Editing a minibinder against a DUF5678 domain-containing protein

The target is a DUF5678 domain-containing protein from the TACK group, with this sequence: MVGIVYQAPQISKEEYQKYRGKHVAIYKNKIIAEGNNSVEALKKALEKHPELKPEQIELYYIQIVDELIL

The starting minibinder is: SLRRQMIHNALVLLVYYMNTGGSADEIVSMLDRLLRVLTSARGREIIREIKRIVRKSPMSEKTIEIIRNLLKEAFPGEKDIVDDVFENQ

A model of the two together, with the target as the first chain:
């Protein structure tokens, strides 16, 4: 059986702590920019990497984990 | 979910191009990404209508609002995502 569904980008514990609550721009599985919304993150990524096209960049919101329900 | 993330990202790229003077081809390319996640005949027909608008009209504030409303009809279960993307520019 083959699962074809691809998952959200892998975010390390260190990346979570640094970027929690931020929108991030990801290229080749690396966070290359961040912002308070996805458009800001995208604009910053393209400014830093003018060789990239917008469609090459993955945008992702790193949701703040609320208190666990026990 | 993966579907909501795919819709969100395509919408962000779409709105980026509409607001920064992207070409009709660039905007249509983002609309084609939305077609990949739409299976209903109604939703797909709406995206084709948006492509026609993009090719015939400049991206005025009025045209962008028409497209926003059409996108909400194409994605009736994700209207919150559409509104969020258009409002958070």

Every structure described here, and every gain, loss or lack of change in binding, is estimated by computation rather than measured.

We begin with p.Arg33Glu + p.Gln89Asn in the binder. Arg33, on helix 2, lies against target Glu55 and hydrogen-bonds to its backbone, while the terminal Gln89 just grazes target Val39. The pair is predicted to impair binding, so the starting design remains the running best. No reliable pose emerges for the variant. A glutamate could be repelled by target Glu55, although the effects of the two edits cannot be separated.

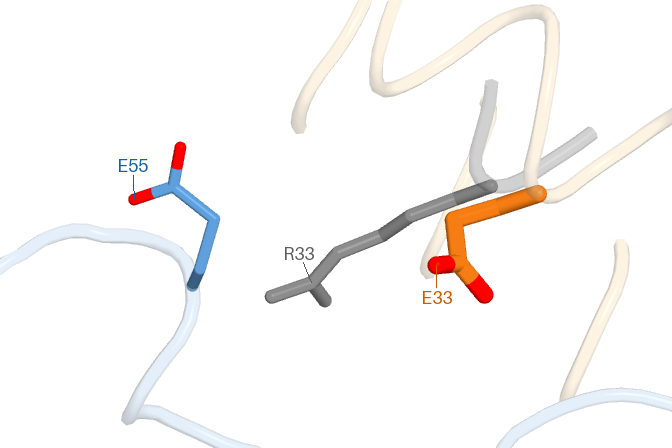
The edit p.Arg33Glu beside target Glu55, with the old side chain in gray, the new one in orange and the target in blue. Here and below, any dashes link polar atoms that lie close in one sampled model; the discussion ignores those that don't recur across predictions.

Step 2 is p.Leu2Phe, near the start of helix 1, where the leucine rests on target Tyr6. Predicted binding stays about the same, and the edit is not kept. Two aromatic rings can stack, but the variant's placement is too uncertain to say whether these do.

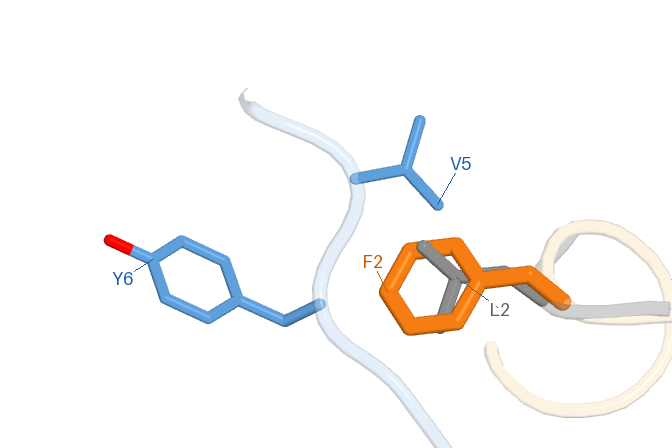
The p.Leu2Phe variant laid onto the earlier pose, with target Val5 and Tyr6.

Step 3 makes p.Tyr17Phe. This helix 1 tyrosine leans on target Pro54 and hydrogen-bonds to target Glu55. The edit is expected to hurt and is dropped. There is no dependable pose to inspect, but phenylalanine lacks only the hydroxyl, so the loss of that hydrogen bond is the likely cause.

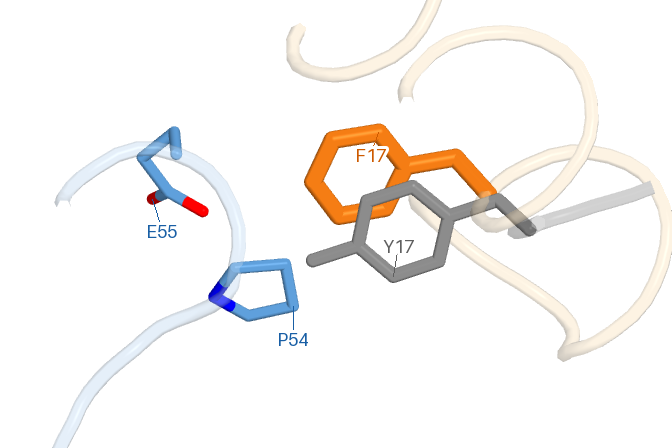
The site of p.Tyr17Phe, with target Pro54 and Glu55.

In step 4, helix 1 receives p.Asn9Ile + p.Val12Trp. Asn9 touches target Leu59 and hydrogen-bonds to its backbone, and Val12 sits against target Ser38 and Leu59. The pair makes little difference to predicted binding and is set aside. The binder does, however, dock differently: its Ile9 meets target Ile4 and Ser38, and its Trp12 covers target Val39, Leu42, Lys43 and Leu46. New nonpolar contacts may offset the lost hydrogen bond, which tells us little about whether either residue suits the original pose.

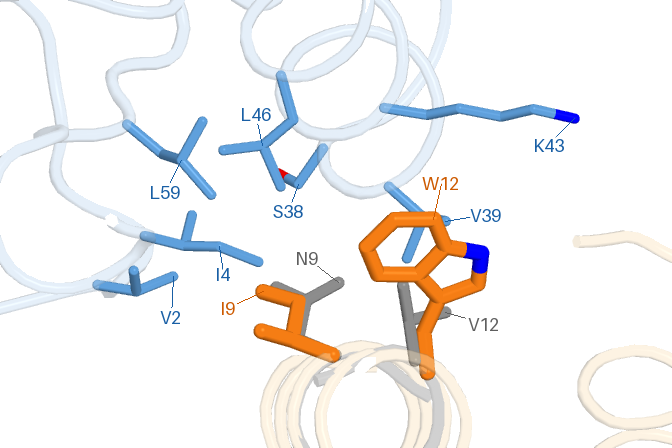
The edits p.Asn9Ile + p.Val12Trp, with the old binder laid onto the new pose near target Ile4, Ser38, Val39, Lys43, Leu46 and Leu59.

Step 5 combines p.His8Trp + p.Tyr17Lys. Binder His8 only brushes target Ser38, whereas binder Tyr17 engages target Pro54 and Glu55. Together the edits are predicted to impair binding, and neither is retained. The pose is unresolved. Lysine might pair with a glutamate, but it may be a poor substitute for a ring against proline, and the bulky tryptophan could also contribute.

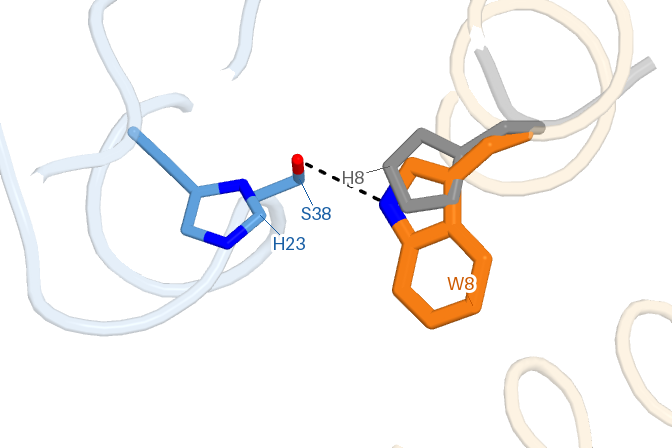
A view of p.His8Trp with target His23 and Ser38.

Step 6 is p.Gln5Asn + p.Leu13Val, both on helix 1. Gln5 contacts target Tyr60, and Leu13 contacts target Leu42 and Pro54. The pair is predicted to improve binding greatly, and this design becomes the running best. Binder Asn5 still reaches target Tyr60, binder Val13 keeps only the proline contact, and binder Leu2 gains target Gln7. Each new side chain is one carbon smaller, which may let the helix settle more comfortably, but neither edit can be credited alone.

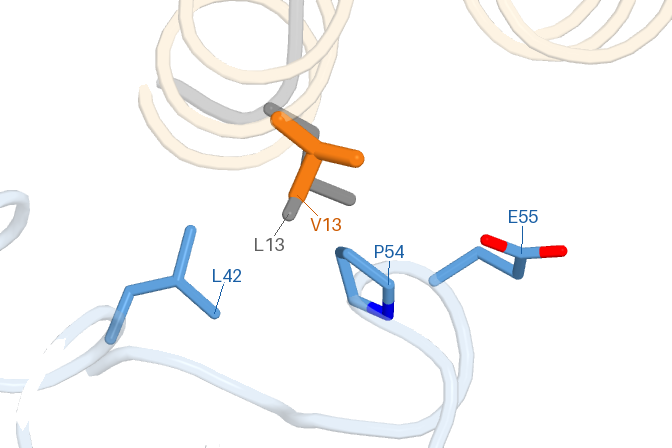
The edit p.Leu13Val among target Leu42, Pro54 and Glu55.

On this background, step 7 tries p.Val12Phe + p.Met30Arg. Val12 now nestles among target Ser38, Val39 and Leu59, and Met30, on helix 2, touches target Glu55. The combination is expected to hurt badly and is discarded. The variant cannot be placed with confidence. A phenyl ring may crowd the valine's site, though the arginine could share the blame despite the nearby negative charge.

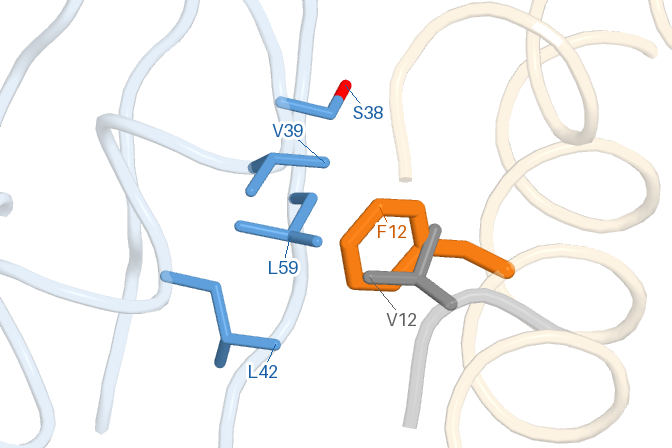
The site of p.Val12Phe, with target Ser38, Val39, Leu42 and Leu59.

Step 8 brings p.Val54Ala + p.Ile81Leu, on binder helices 3 and 5. Neither original residue is in consistent contact with the target. These edits are expected to help, and both enter the running best. The new side chains also stay off the target, but the backbone of binder Gln89 gains a hydrogen bond to target Lys43, while binder Leu2 loses target Gln7. An adjustment in how the binder's helices fit together is plausible, though the contacts do not establish it.

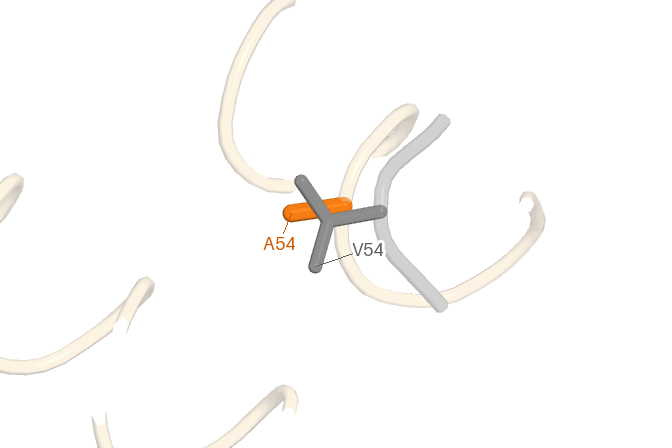
The edit p.Val54Ala, with no target residue near enough to draw.

Step 9, p.Glu87Asp, shortens a helix 5 residue that has no lasting contact with the target. Predicted binding is essentially unchanged, and the running best stands. The aspartate keeps the charge and likewise finds no steady partner, which probably explains the neutral result.

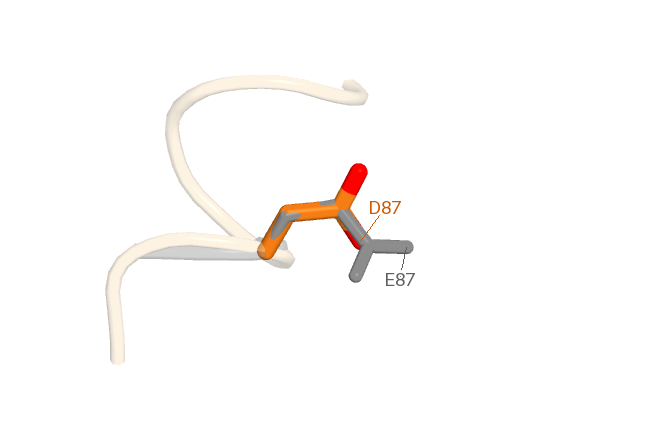
The edit p.Glu87Asp, with no target residue within drawing range.

Step 10 is p.Asn9Gly, at the asparagine that lies on target Leu59 and bonds to its backbone. It is predicted to impair binding severely and is rejected. Glycine scarcely reaches that leucine, and two other contacts disappear: binder Asn88 with target Val39, and binder Gln89 with target Lys43. The asparagine probably anchors this pose to the target's strand, and glycine may also loosen the helix.

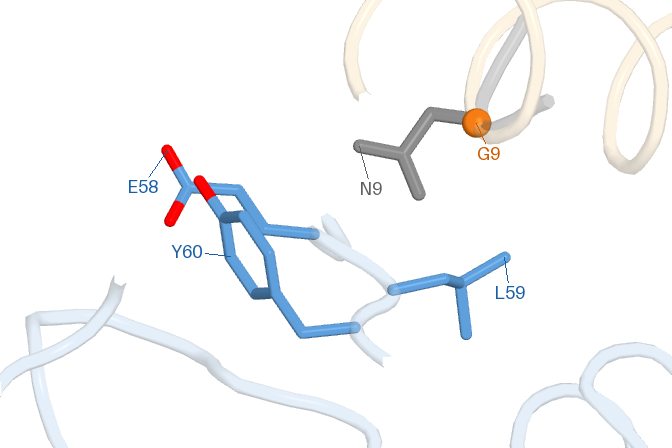
A view of p.Asn9Gly with target Glu58, Leu59 and Tyr60.

Step 11 pairs p.Val12Ala + p.Asn88Glu. The valine contacts target Ser38, Val39 and Leu59, and the asparagine, on helix 5, contacts target Asn37 and Val39. The pair is expected to hurt a great deal, so the running best is unchanged. No trustworthy pose results. Alanine may underfill the valine's site, and glutamate may be uncomfortable beside target Val39, but their shares are unknown.

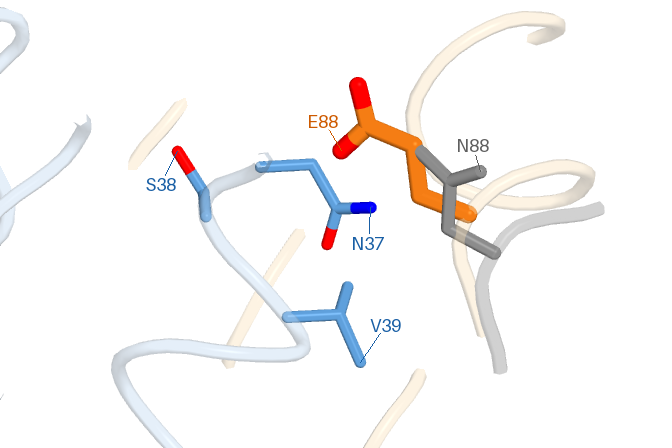
The edit p.Asn88Glu near target Asn37, Ser38 and Val39.

Step 12 alters helix 2 with p.Glu26Asn + p.Arg33Leu. Glu26 has no regular target partner, while Arg33 hydrogen-bonds to the backbone of target Glu55. The edits are predicted to impair binding and are left behind. Neither new residue holds a target contact, and binder Met30 also parts from target Glu55. Losing these helix 2 contacts may matter, but so may the change at binder position 26.

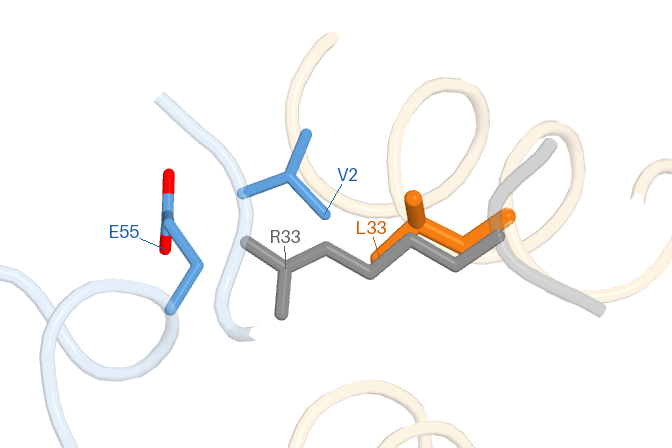
The site of p.Arg33Leu, with target Val2 and Glu55.

Step 13 makes p.Val12Leu alone, at the valine bordered by target Ser38, Val39 and Leu59. This is expected to hurt severely, and valine stays. Leucine still touches target Ser38 and Leu59 but misses Val39. Binder Val13 gains target Glu55, yet binder Asn9, Tyr17 and Asn88 lose their packing against target Leu59, Glu55 and Asn37, respectively. The longer side chain seems to disturb the fit across the interface, so even a conservative swap can be costly in a snug site.

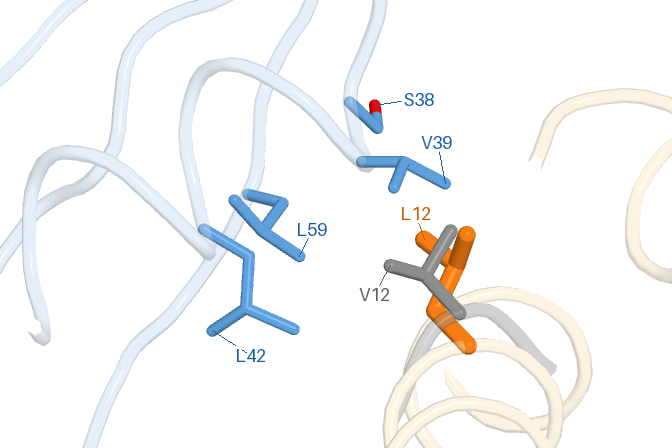
The edit p.Val12Leu among target Ser38, Val39, Leu42 and Leu59.

Step 14 is p.Arg33Phe + p.Ala41Lys. The arginine bonds to the backbone of target Glu55, and the alanine, on helix 3, has no stable target contact. The predicted effect is roughly neutral, and the pair is not adopted. Neither replacement engages the target steadily, and binder Met30 again loses target Glu55. These are the same losses as in step 12, so the contacts do not explain the different outcomes, and the arginine's bond appears dispensable in some settings.

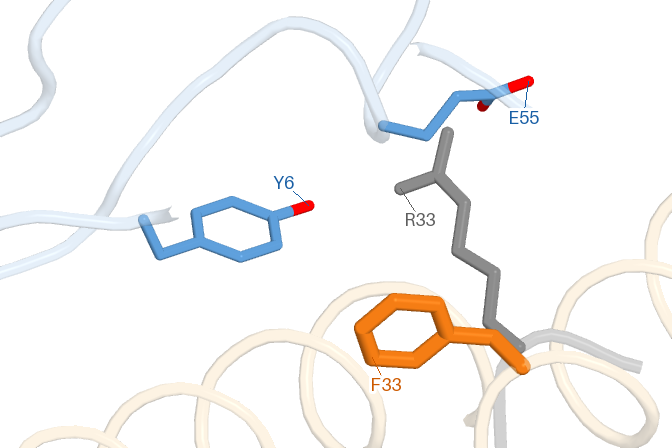
A view of p.Arg33Phe with target Tyr6 and Glu55.

In step 15, p.Tyr16Phe changes a helix 1 residue that spans target Leu42, Lys43, Leu46 and Pro54. Binding is expected to hold about level, and the running best keeps its tyrosine. Phenylalanine touches the same residues, suggesting that the ring does the work on this largely nonpolar patch. Compare binder position 17, where the hydroxyl appears to matter.

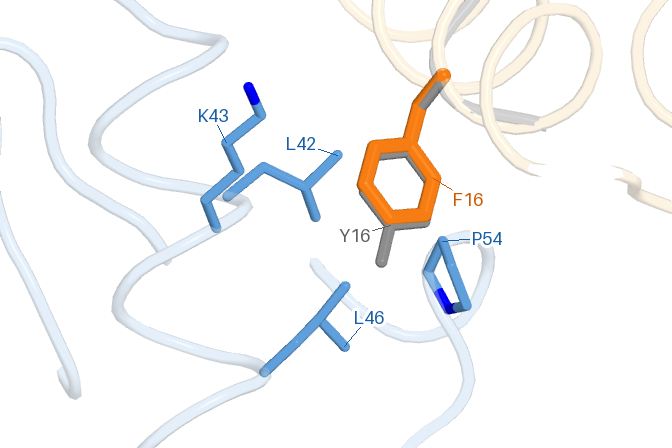
The edit p.Tyr16Phe against target Leu42, Lys43, Leu46 and Pro54.

Step 16 joins p.Val12Ala + p.Tyr17Phe. The valine meets target Ser38, Val39 and Leu59, and the tyrosine lies over target Pro54 and Glu55, hydrogen-bonding to the latter. The pair is predicted to impair binding sharply and is not carried forward. Its pose is uncertain. The tyrosine edit alone has a milder predicted cost in step 3, so alanine probably adds to the damage, although the backgrounds differ.

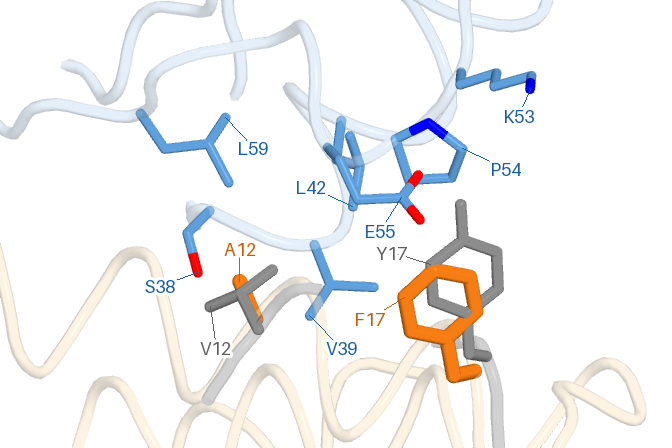
The edits p.Val12Ala + p.Tyr17Phe, with target residues including Ser38, Val39, Pro54, Glu55 and Leu59.

Step 17 tries p.Asn88Leu, where the asparagine rests against target Asn37 and Val39. It is expected neither to help nor to hurt appreciably, and it is not kept. Leucine retains both neighbors. Binder His8 now presses on target Ser38 and hydrogen-bonds to it, while binder Val12 loses that serine and binder Gln89 loses its bond to target Lys43. The gains and losses may cancel.

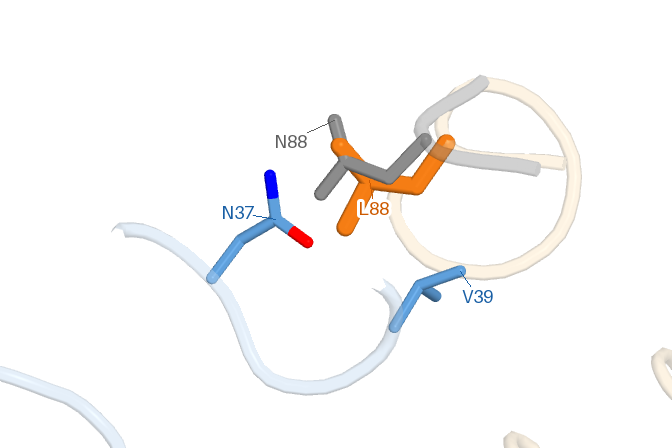
The site of p.Asn88Leu, with target Asn37 and Val39.

Step 18 is p.His8Asn, at a helix 1 histidine that only skims target His23 and Ser38. The edit is predicted to improve binding and joins the running best. Binder Asn8 hydrogen-bonds to target Ser38, and binder Val13 gains contact with target Glu55. The compact amide probably reaches the serine without the trade-offs seen in step 17.

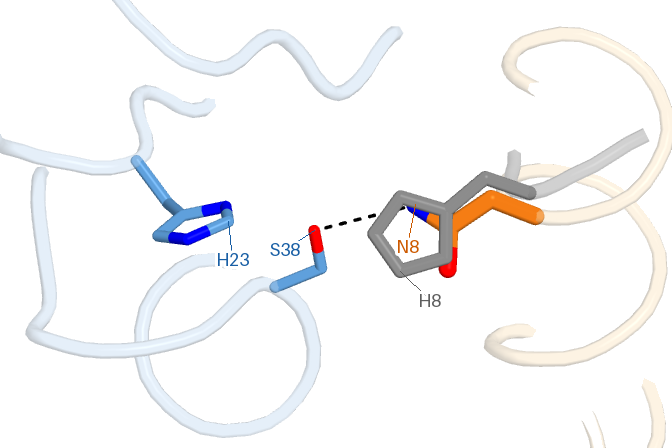
The edit p.His8Asn beside target His23 and Ser38.

The best design overall carries p.Gln5Asn + p.His8Asn + p.Leu13Val + p.Val54Ala + p.Ile81Leu. Its interface is modelled with confidence, and it is predicted to bind far better than the starting design. Its sequence is: SLRRNMINNALVVLVYYMNTGGSADEIVSMLDRLLRVLTSARGREIIREIKRIARKSPMSEKTIEIIRNLLKEAFPGEKDLVDDVFENQ

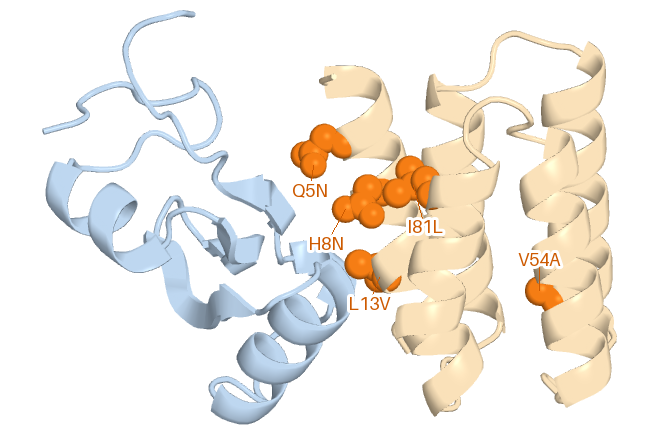
The whole final complex, with the target in pale blue, the binder in pale orange and the side chains that differ from the start as orange spheres.

For this target, the predictions favor an interface carried mainly by binder helix 1, with short polar side chains at one end, compact nonpolar ones in the middle and aromatic rings at the other. In the final model, binder Asn5 and Asn9 hydrogen-bond to the backbone of target Leu59, and binder Asn8 bonds to target Ser38. Binder Val12 fits among target Ser38, Val39, Leu42 and Leu59. Binder Val13, introduced together with Asn5, meets target Pro54 and Glu55. At binder position 16, either tyrosine or phenylalanine covers target Leu42, Lys43, Leu46 and Pro54, whereas binder position 17 favors tyrosine, whose hydroxyl can bond to target Glu55.

Around this center, binder Met30 and Arg33 contact target Glu55, binder Asn88 lies on target Asn37 and Val39, and the backbone of binder Gln89 bonds to target Lys43. This rim of the binder looks more tolerant, accepting leucine at position 88 and, alongside a second edit, phenylalanine at position 33.

In this pose, the predictions argue most clearly against glycine at binder position 9, a larger or smaller side chain in place of Val12, and removal of the Tyr17 hydroxyl. Glutamate at binder position 33 or 88 also deserves caution, though each is tested only as part of a pair.